# Nanobody variants against a PIN domain-containing protein

The surface covered by the nanobody spanned the N-terminal strand of a PIN domain-containing protein, its neighbouring strands, and the helices and loops around them.

Target sequence: MRTIFIDTWGWINLFNRQECHHQQVSQIYQDIRNTHGTIITTDYVLDEVYTLLFKRVPFETAQKALEAISEAIERGYVSVIWMTPERFEATQELRRKFHDKPNISFTDLSSMVVMRELGISEILTGDAHFTHVGMGFVLLP

Starting nanobody: QVQLVESGGGLVQAGGSLRLSCAASGFTLSKANNYWYRQAPGKEREWVAAIAKVDGRIEYADSVKGRFTISRDNAKNTVYLQMNSLKPEDTAVYYCYVNGWYEYWGQGTQVTVSA

Co-folded model of the target and the binder:
């Protein structure tokens, strides 16, 4: 089963047609849906997505994006992984391990924890930090 | 209260078979993606098999293809893992796992395959 993680960048590029990578990201998303792949994201990622969409796109567009994510979750294409105290502590450990990389956000580190826990290597992101940590992550596009 | 309760683990000789069960209460298995994971001593937890919610598609890890079969009985709200041709490297704690909007792990059941 192909499983990918979608981070904040991936979701924003999917729903905002004015993003320069929109077409490429849309094609990847459609390919995963057409092959019945599974998409994983987190509550931390969705917090950022919902915040940024209402800032960057018209209200009606942001509402449609929220509805699309909710429908994808209901239909089973998307699963949300919730930050637990255990995942938070594991994220703090990664923060300490990568103390030399302060530009990696805590949200990105939490995504890495979830990806490791679930054995996910592919991530739809524009953030090269995922390849800098030596955890076997592969960027899409 | 949601619970996933695994059963059916035990000690078996190489080449033998076991059938694991995961009975769910407090939610409906067909409303989520259903997985079996396993964790051997000193190793990271690894995915074994899945039934996708979206279309009921079944997938296996390469290491178990042709030997293991995942199935679900919706009337009993129970997911199964039939494990045939067991090898010592299949020794692990096996976990039932579901995700979707909510996520739940079972407590695990021990499978030990002796040479």
């Amino acid at each position: 089963m192909r499983t990918i993680f979608i981070d904040t960048w991936g979701w924003i590029n999917l729903f905002n047609r004015q993003e320069c990578h929109h077409q490429q990201v849309s094609q990847i998303y459609q390919d995963i849906r057409n092959t019945h792949g599974t998409i994983i994201t987190t509550d931390y990622v969705l917090d950022e997505v919902y915040t940024l969409l209402f800032k960057r796109v018209p209200f009606e567009t942001a509402q449609k994006a929220l509805e699309a994510i909710s429908e994808a979750i209901e239909r089973g294409y998307v699963s949300v992984i919730w930050m637990t105290p255990e995942r938070f502590e594991a994220t703090q450990e990664l923060r300490r391990k990568f103390h030399d990389k302060p530009n990696i956000s805590f949200t990105d580190l939490s995504s890495m924890v979830v990806m490791r826990e679930l054995g996910i290597s592919e991530i739809l992101t524009g953030d090269a930090h995922f390849t800098h940590v030596g955890m076997g992550f592969v960027l899409l596009p | 209260q949601v619970q996933l309760v695994e059963s059916g683990g035990g000690l078996v000789q190489a080449g033998g078979s076991l059938r694991l069960s995961c009975a769910a209460s407090g939610f409906t298995l067909s409303k989520a993606n259903n997985y079996w994971y396993r964790q051997a001593p000193g190793k990271e937890r690894e995915w074994v098999a899945a039934i996708a919610k979206v279309d009921g598609r079944i997938e296996y890890a390469d290491s178990v293809k042709g030997r293991f079969t995942i199935s679900r009985d919706n009337a009993k709200n129970t997911v199964y893992l039939q494990m045939n041709s067991l090898k010592p490297e299949d020794t692990a704690v096996y976990y039932c796992y579901v995700n979707g909007w909510y996520e739940y792990w079972g407590q695990g059941t021990q499978v030990t395959v002796s040479a």

All structures and binding outcomes were predicted by computer, and none was measured. Numbering is sequential along each chain and follows no antibody scheme. Every mutation was made in the binder, on the running best.

## 1. N33H, Y35K

In CDR1 of the starting design, N33 hydrogen-bonded to target S79, and Y35 grazed target T38. When N33H and Y35K were introduced, the predicted complex was far weaker. No reliable pose emerged, and the start remained the running best. A lysine charge may have been poorly accommodated here, although the histidine could equally have been responsible.

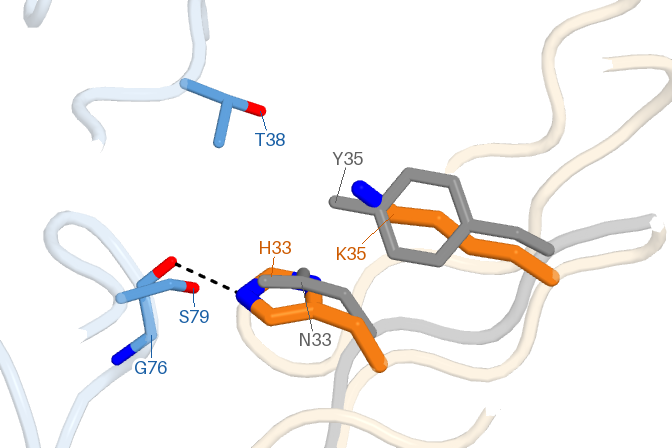
N33H and Y35K near target T38, G76 and S79, with old side chains gray, new ones orange and target residues blue. In every panel, a dashed line is a polar contact in that particular model; the text follows the consensus of the predictions, so the two can differ.

## 2. Y35I, A52L, N99L

Y35 lay at the edge of target T38, A52 in CDR2 brushed target M1, and N99 in CDR3 packed against and hydrogen-bonded to target S79. The net result was improved predicted binding, and this became the running best.

I35 lightly touched target M1, as L52 did target M1, H36 and T38, while L99 packed on target S79 and I81. Framework W47 and W105 gained packing on target M1 and L118, respectively. Binder N33 and E59 lost hydrogen bonds, and D55 lost packing. Added nonpolar contact plausibly outweighed these losses, though no single mutation could be credited.

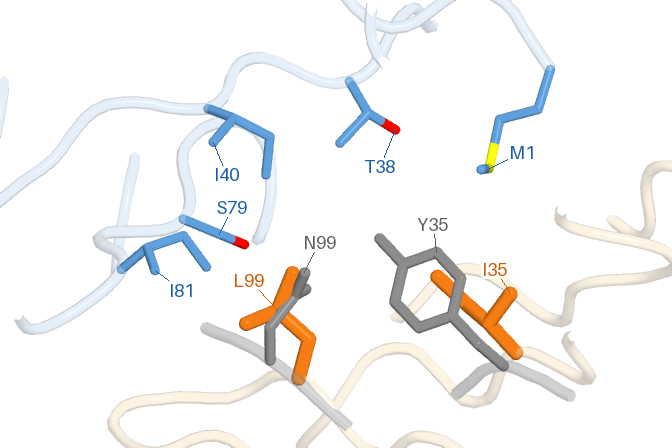
N99L and Y35I with target M1, T38, I40, S79 and I81.

## 3. R57H, E103T

R57 in CDR2 packed on target H36 and hydrogen-bonded to the backbone of target T35 and H36. E103 in CDR3 packed on target I81 and formed a salt bridge with target R87. With R57H and E103T, modelled binding deteriorated sharply, leaving no dependable pose, and both were discarded. Threonine cannot form a salt bridge, which offered one possible explanation.

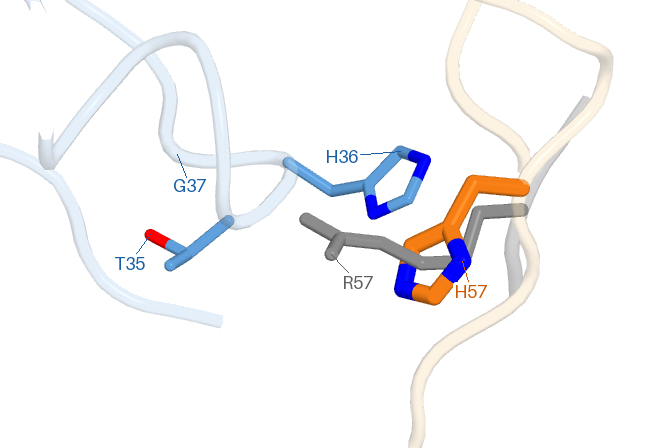
R57H beside target T35, H36 and G37.

## 4. D55H, R57T

Both CDR2 positions met the same patch: D55 hydrogen-bonded to target H36, and R57 to the backbone of target T35 and H36. For the D55H/R57T variant, the interface was predicted to bind about as well as before, so the running best stood. H55 kept a hydrogen bond to target H36 and added packing, whereas T57 only skimmed it. Either the changes offset each other or the arginine's bonds contributed little.

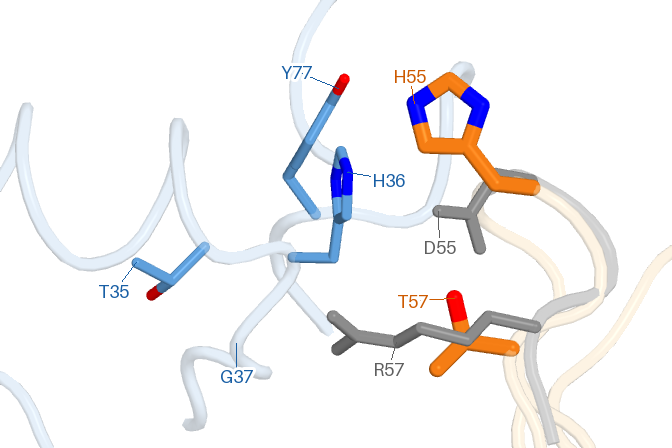
R57T and D55H with target T35, H36, G37 and Y77.

## 5. A50I, E59Y, W101L

In CDR2, A50 grazed target M1 and E59 packed against it. W101 in CDR3 rested on target I73 and W82, its backbone hydrogen-bonded to the latter. Carrying A50I, E59Y and W101L, the binder was expected to engage the target far less readily. It could not be placed with confidence and was set aside. Two larger side chains may have crowded target M1, but the effect of W101L could not be separated.

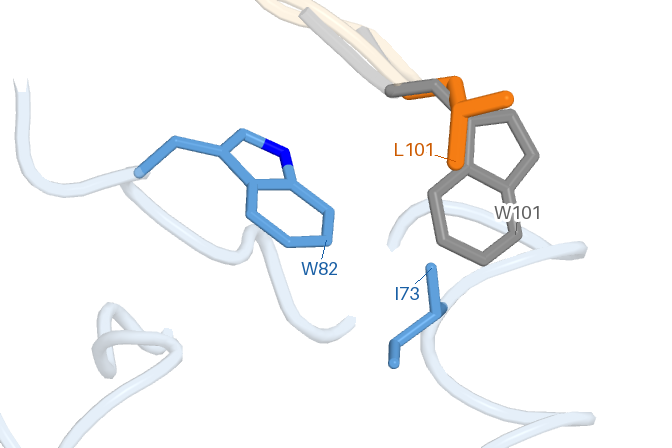
W101L with target I73 and W82.

## 6. E59D, L99E, Y102F

E59 packed on target M1, L99 lay against target S79 and I81, and Y102 made marginal contact with target W82. Once all three were mutated, the computed complex was much weaker, with an uncertain pose, and none was retained. A carboxylate at position 99 would face a costly loss of water beside nonpolar target I81, which may have contributed.

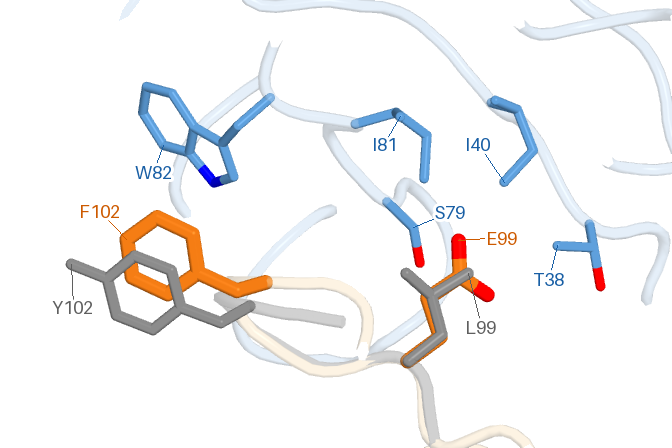
L99E and Y102F, laid onto the earlier design's pose, with target T38, I40, S79, I81 and W82.

## 7. I35V, D55T

I35 just reached target M1, and D55 hydrogen-bonded to target H36. Overall, I35V with D55T gave far poorer predicted binding, and the pair was dropped. The shorter V35 made no consistent target contact, and T55 merely brushed target H36. Both sites had loosened, although such modest changes did not fully explain the size of the decline.

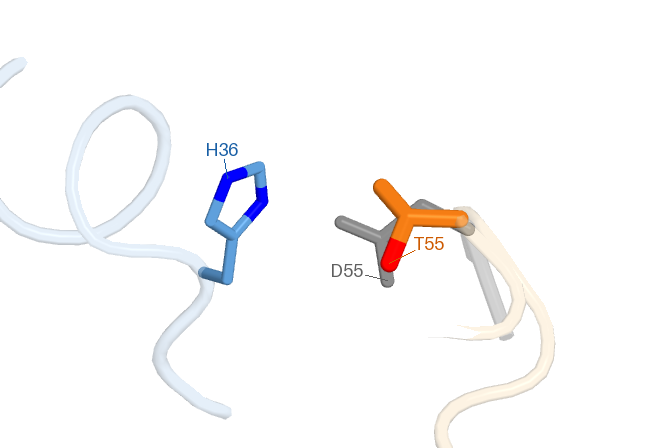
D55T beside target H36.

## 8. I35L, R57K, Y97F

I35 bordered target M1, R57 bonded to the backbone of target T35 and H36, and Y97 in CDR3 packed on target L118. After these conservative substitutions, modelled binding fell well below the running best, which was kept.

L35 and F97 preserved their predecessors' contacts, but K57 only grazed target T35 and H36. Binder L99 lost target I81, while Y102 gained packing on target W82. Since variant 4 had tolerated losing the arginine's bonds, the contacts gave no clear explanation.

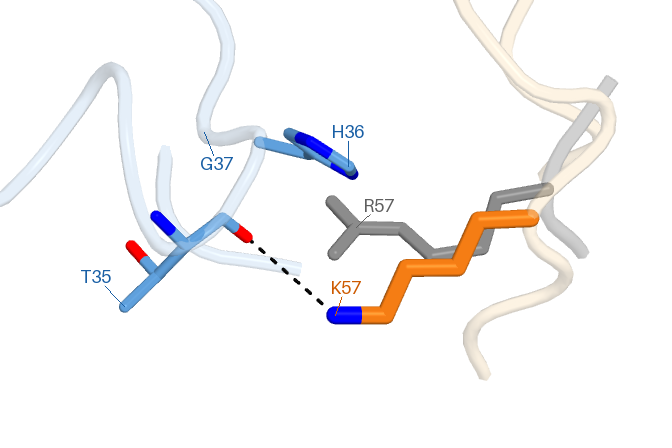
R57K with target T35, H36 and G37.

## 9. V54S, L99H, E103S

V54 in CDR2 packed on target Y77, L99 on target S79 and I81, and E103 on target I81 while pairing with target R87. For this triple variant, the interface was predicted to bind far worse. It yielded no trustworthy pose and was not pursued. Two nonpolar side chains had become polar and, as in variant 3, the acid facing target R87 was gone; any of these changes might have mattered.

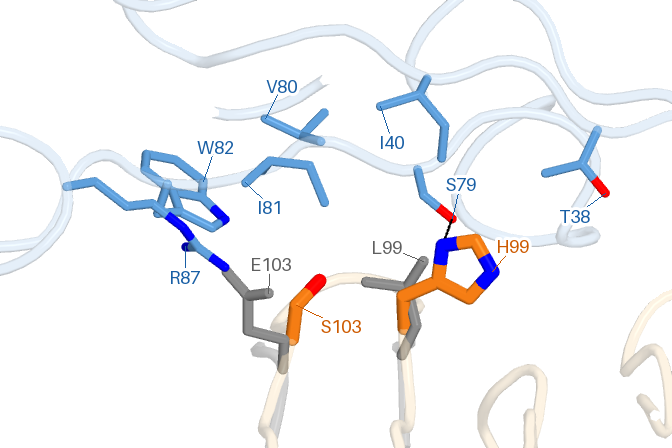
L99H and E103S with target T38, I40, S79, V80, I81, W82 and R87.

## 10. A50P, Y102E

A50 and Y102 made only glancing contact, with target M1 and W82, respectively. With A50P and Y102E in place, the binder was predicted to bind less readily, and neither was kept. P50 and I35 now packed on target M1, and E59 hydrogen-bonded to its backbone, while E102 had no stable contact. These gains did not explain the decline; proline may have strained the binder's strand, or the tyrosine may have supported CDR3.

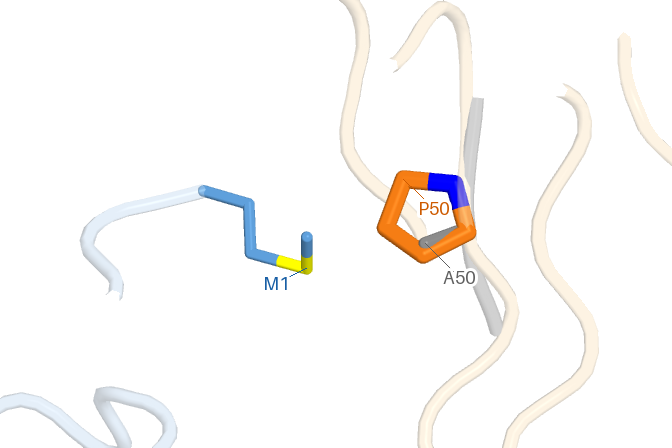
A50P beside target M1.

## 11. L52I, V54T

L52 lightly touched target M1, H36 and T38, and V54 packed on target Y77. When L52I and V54T were introduced, the modelled complex was weaker, leaving the running best unchanged.

I52 packed on target M1, and T54 hydrogen-bonded to target H36 while packing on target H36, G76 and Y77. Binder I35 and E59 also gained contact with target M1. However, D55 traded its hydrogen bond for packing, L99 left target I81, and W101 lost its backbone bond to target W82. The gains around CDR2 may have come at the expense of CDR3.

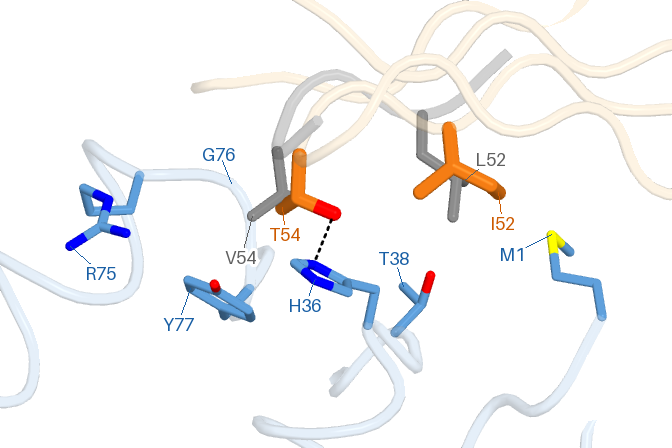
V54T and L52I with target M1, H36, T38, R75, G76 and Y77.

## 12. N33F, L52G, D55E

N33 grazed target S79, L52 skirted target M1, H36 and T38, and D55 hydrogen-bonded to target H36. Taken together, the mutations gave much poorer predicted binding and no credible pose, so they were abandoned. Glycine may have left a gap and loosened CDR2, and a ring at position 33, also present in variant 1, may have been too bulky.

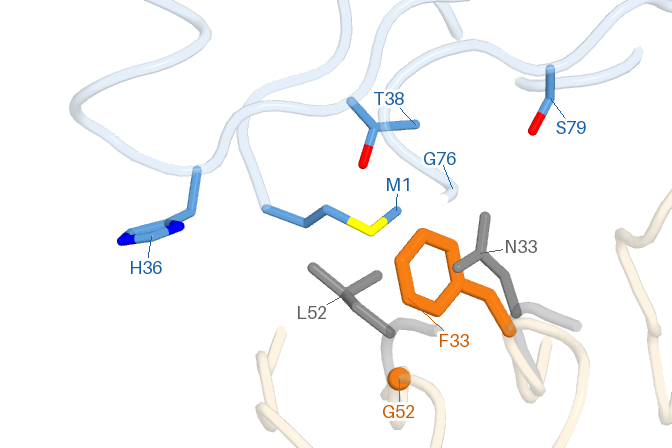
N33F and L52G, laid onto the earlier design's pose, with target M1, H36, T38, G76 and S79.

## 13. L99N, W101M

L99, whose mutation restored the starting residue, packed on target S79 and I81. W101 packed on target I73 and W82. With L99N and W101M, computed binding improved over the running best, and both were carried forward.

N99 again hydrogen-bonded to target S79. M101 kept the packing on target I73 and the backbone bond to target W82, but no longer packed on W82. The backbone of binder G100 gained hydrogen bonds to target S79 and the backbone of target V80, although E103 came near the like-charged target E117. The pair may have let CDR3 settle closer against the target strand.

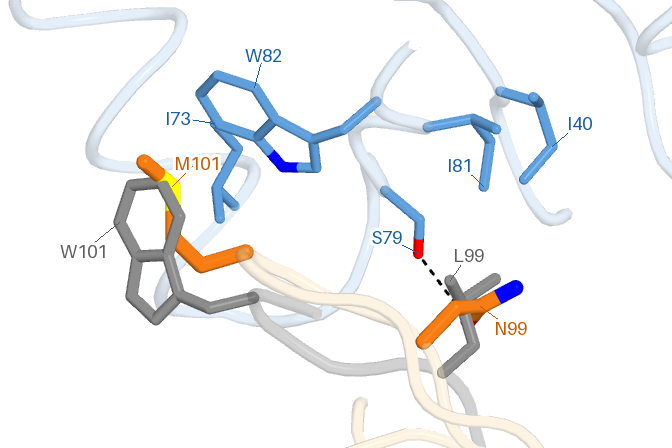
W101M and L99N with target I40, I73, S79, I81 and W82.

## 14. A50R, R57Q, N99T

A50 sat just within reach of target M1, R57 packed on target H36 and bonded to its backbone, and N99 hydrogen-bonded to target S79. For this variant, the interface was expected to bind far worse. Its pose was unresolved, and it was discarded. Arginine at position 50 may have been too large for the space beside target M1, though the other mutations could have contributed.

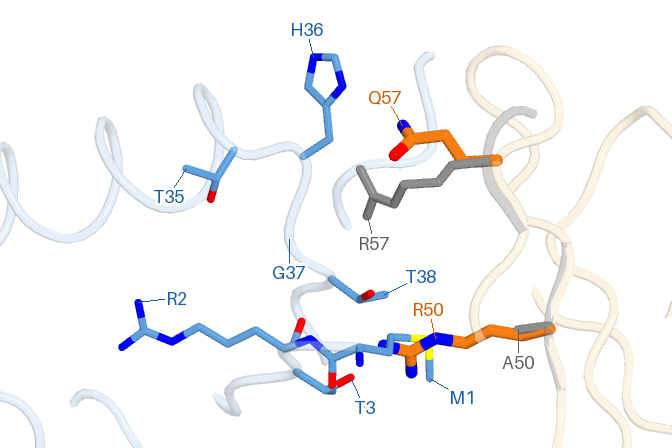
R57Q and A50R, laid onto the earlier design's pose, with target M1, R2, T3, T35, H36, G37 and T38.

## 15. A50M, Y97M

A50 brushed target M1, and the ring of Y97 packed on target L118. Bearing both methionines, the binder was predicted to engage the target much less readily, with no convincing pose, and the running best stayed. As with earlier replacements of A50, limited room was a plausible cause, as was the loss of a rigid aromatic surface against target L118.

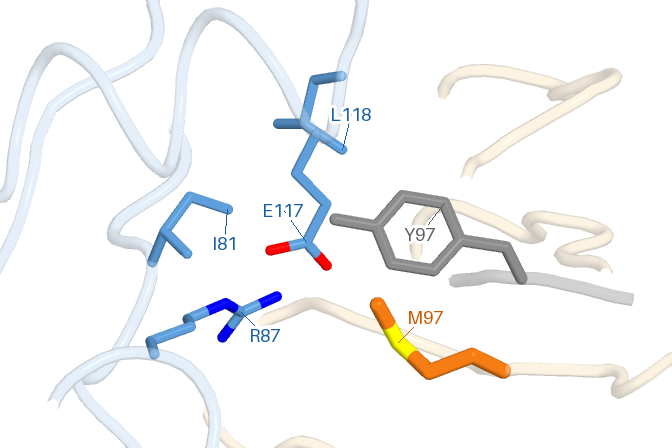
Y97M with target I81, R87, E117 and L118.

## 16. G56D, E103D

G56 in CDR2 had no persistent target contact. E103 packed on target I81 and paired with target R87, but also lay near acidic target E117. When G56D and E103D were introduced, the predicted complex was tighter, and it became the running best.

D56 made no steady contact either. D103 preserved the packing and salt bridge without approaching target E117, to which binder W105 now hydrogen-bonded. N33 gained a bond to the backbone of target G76, and M101 packed on target E74. Binder D55 and R57 lost their bonds to target H36, and K53 its packing on target G76. The shorter acid probably eased repulsion, but an indirect effect of G56D could not be excluded.

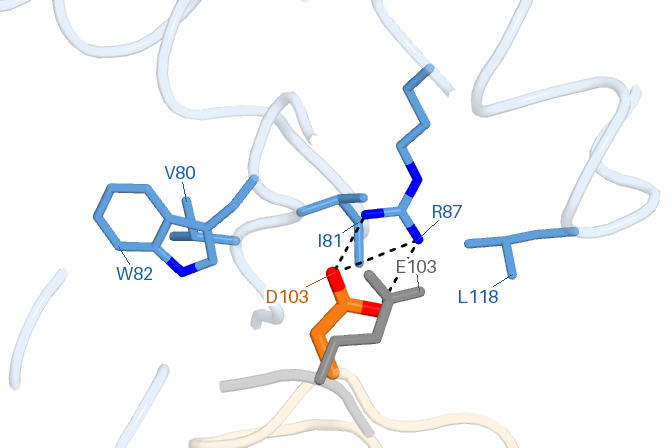
E103D with target V80, I81, W82, R87 and L118.

## 17. L52P, E59D

L52 packed on target M1 and T38, and E59 on target M1. The net result of L52P and E59D was far poorer modelled binding, and neither was adopted. P52 packed only on target M1, and D59 added a hydrogen bond to that residue's backbone. Binder V54 gained contact with target R75 and D55 with target H36, while A50 lost its packing on target M1. Proline may have distorted CDR2, since the contacts alone did not explain so large a fall.

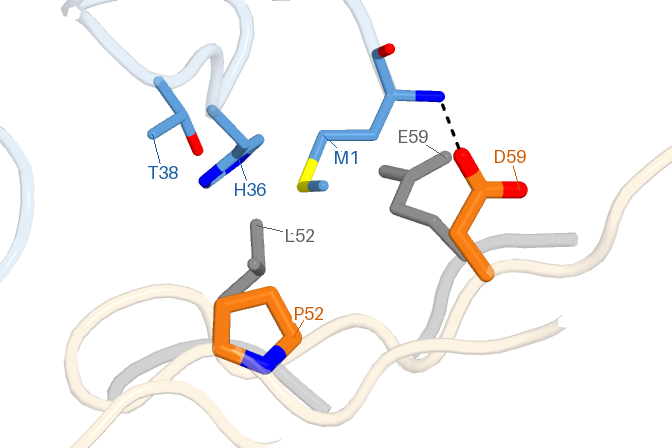
L52P and E59D with target M1, H36 and T38.

## Overall best and what the target favored

Variant 16 was the overall best. It carried Y35I, A52L, G56D, W101M and E103D, had a confidently modelled interface, and was predicted to bind far better than the start.

Final nanobody: QVQLVESGGGLVQAGGSLRLSCAASGFTLSKANNIWYRQAPGKEREWVAAILKVDDRIEYADSVKGRFTISRDNAKNTVYLQMNSLKPEDTAVYYCYVNGMYDYWGQGTQVTVSA

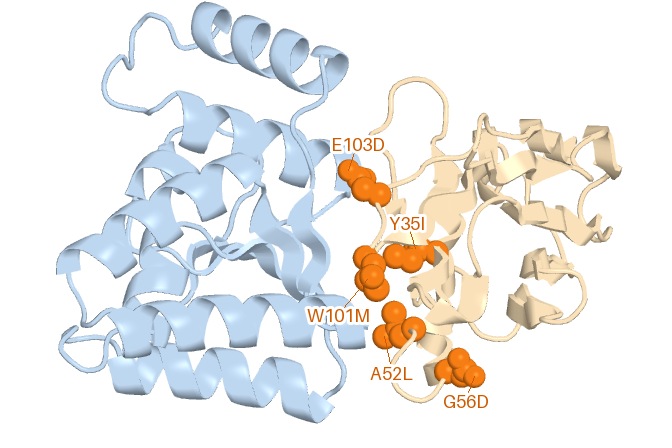
The final complex, with the target pale blue, the binder pale orange and side chains that differ from the start as orange spheres.

Along the target strand containing S79, the predictions favored a closely seated CDR3. Binder N99 and G100 hydrogen-bonded to target S79, though leucine at 99 also appeared in an improved variant. Flexible, nonpolar M101 lay against target I73 and E74, and a short acid at 103 reached target R87 while avoiding target E117.

Nonpolar patches anchored either side. Target L118 was covered by binder Y37, Y97 and W105, with Y37 also bonding to its backbone. Target M1 was surrounded by binder W47, small A50, aliphatic L52 and E59. Between these patches, binder V54 packed on target Y77, and N33 and K53 bonded to the target backbone. Hydrogen bonds to target H36 appeared dispensable.

The predictions disfavored variants that enlarged A50, put a ring at 33, replaced L52, V54, E59 or Y97, or removed the acid at 103. Because mutations were always combined, these cautions remained inferences, and additional contacts alone did not ensure better predicted binding.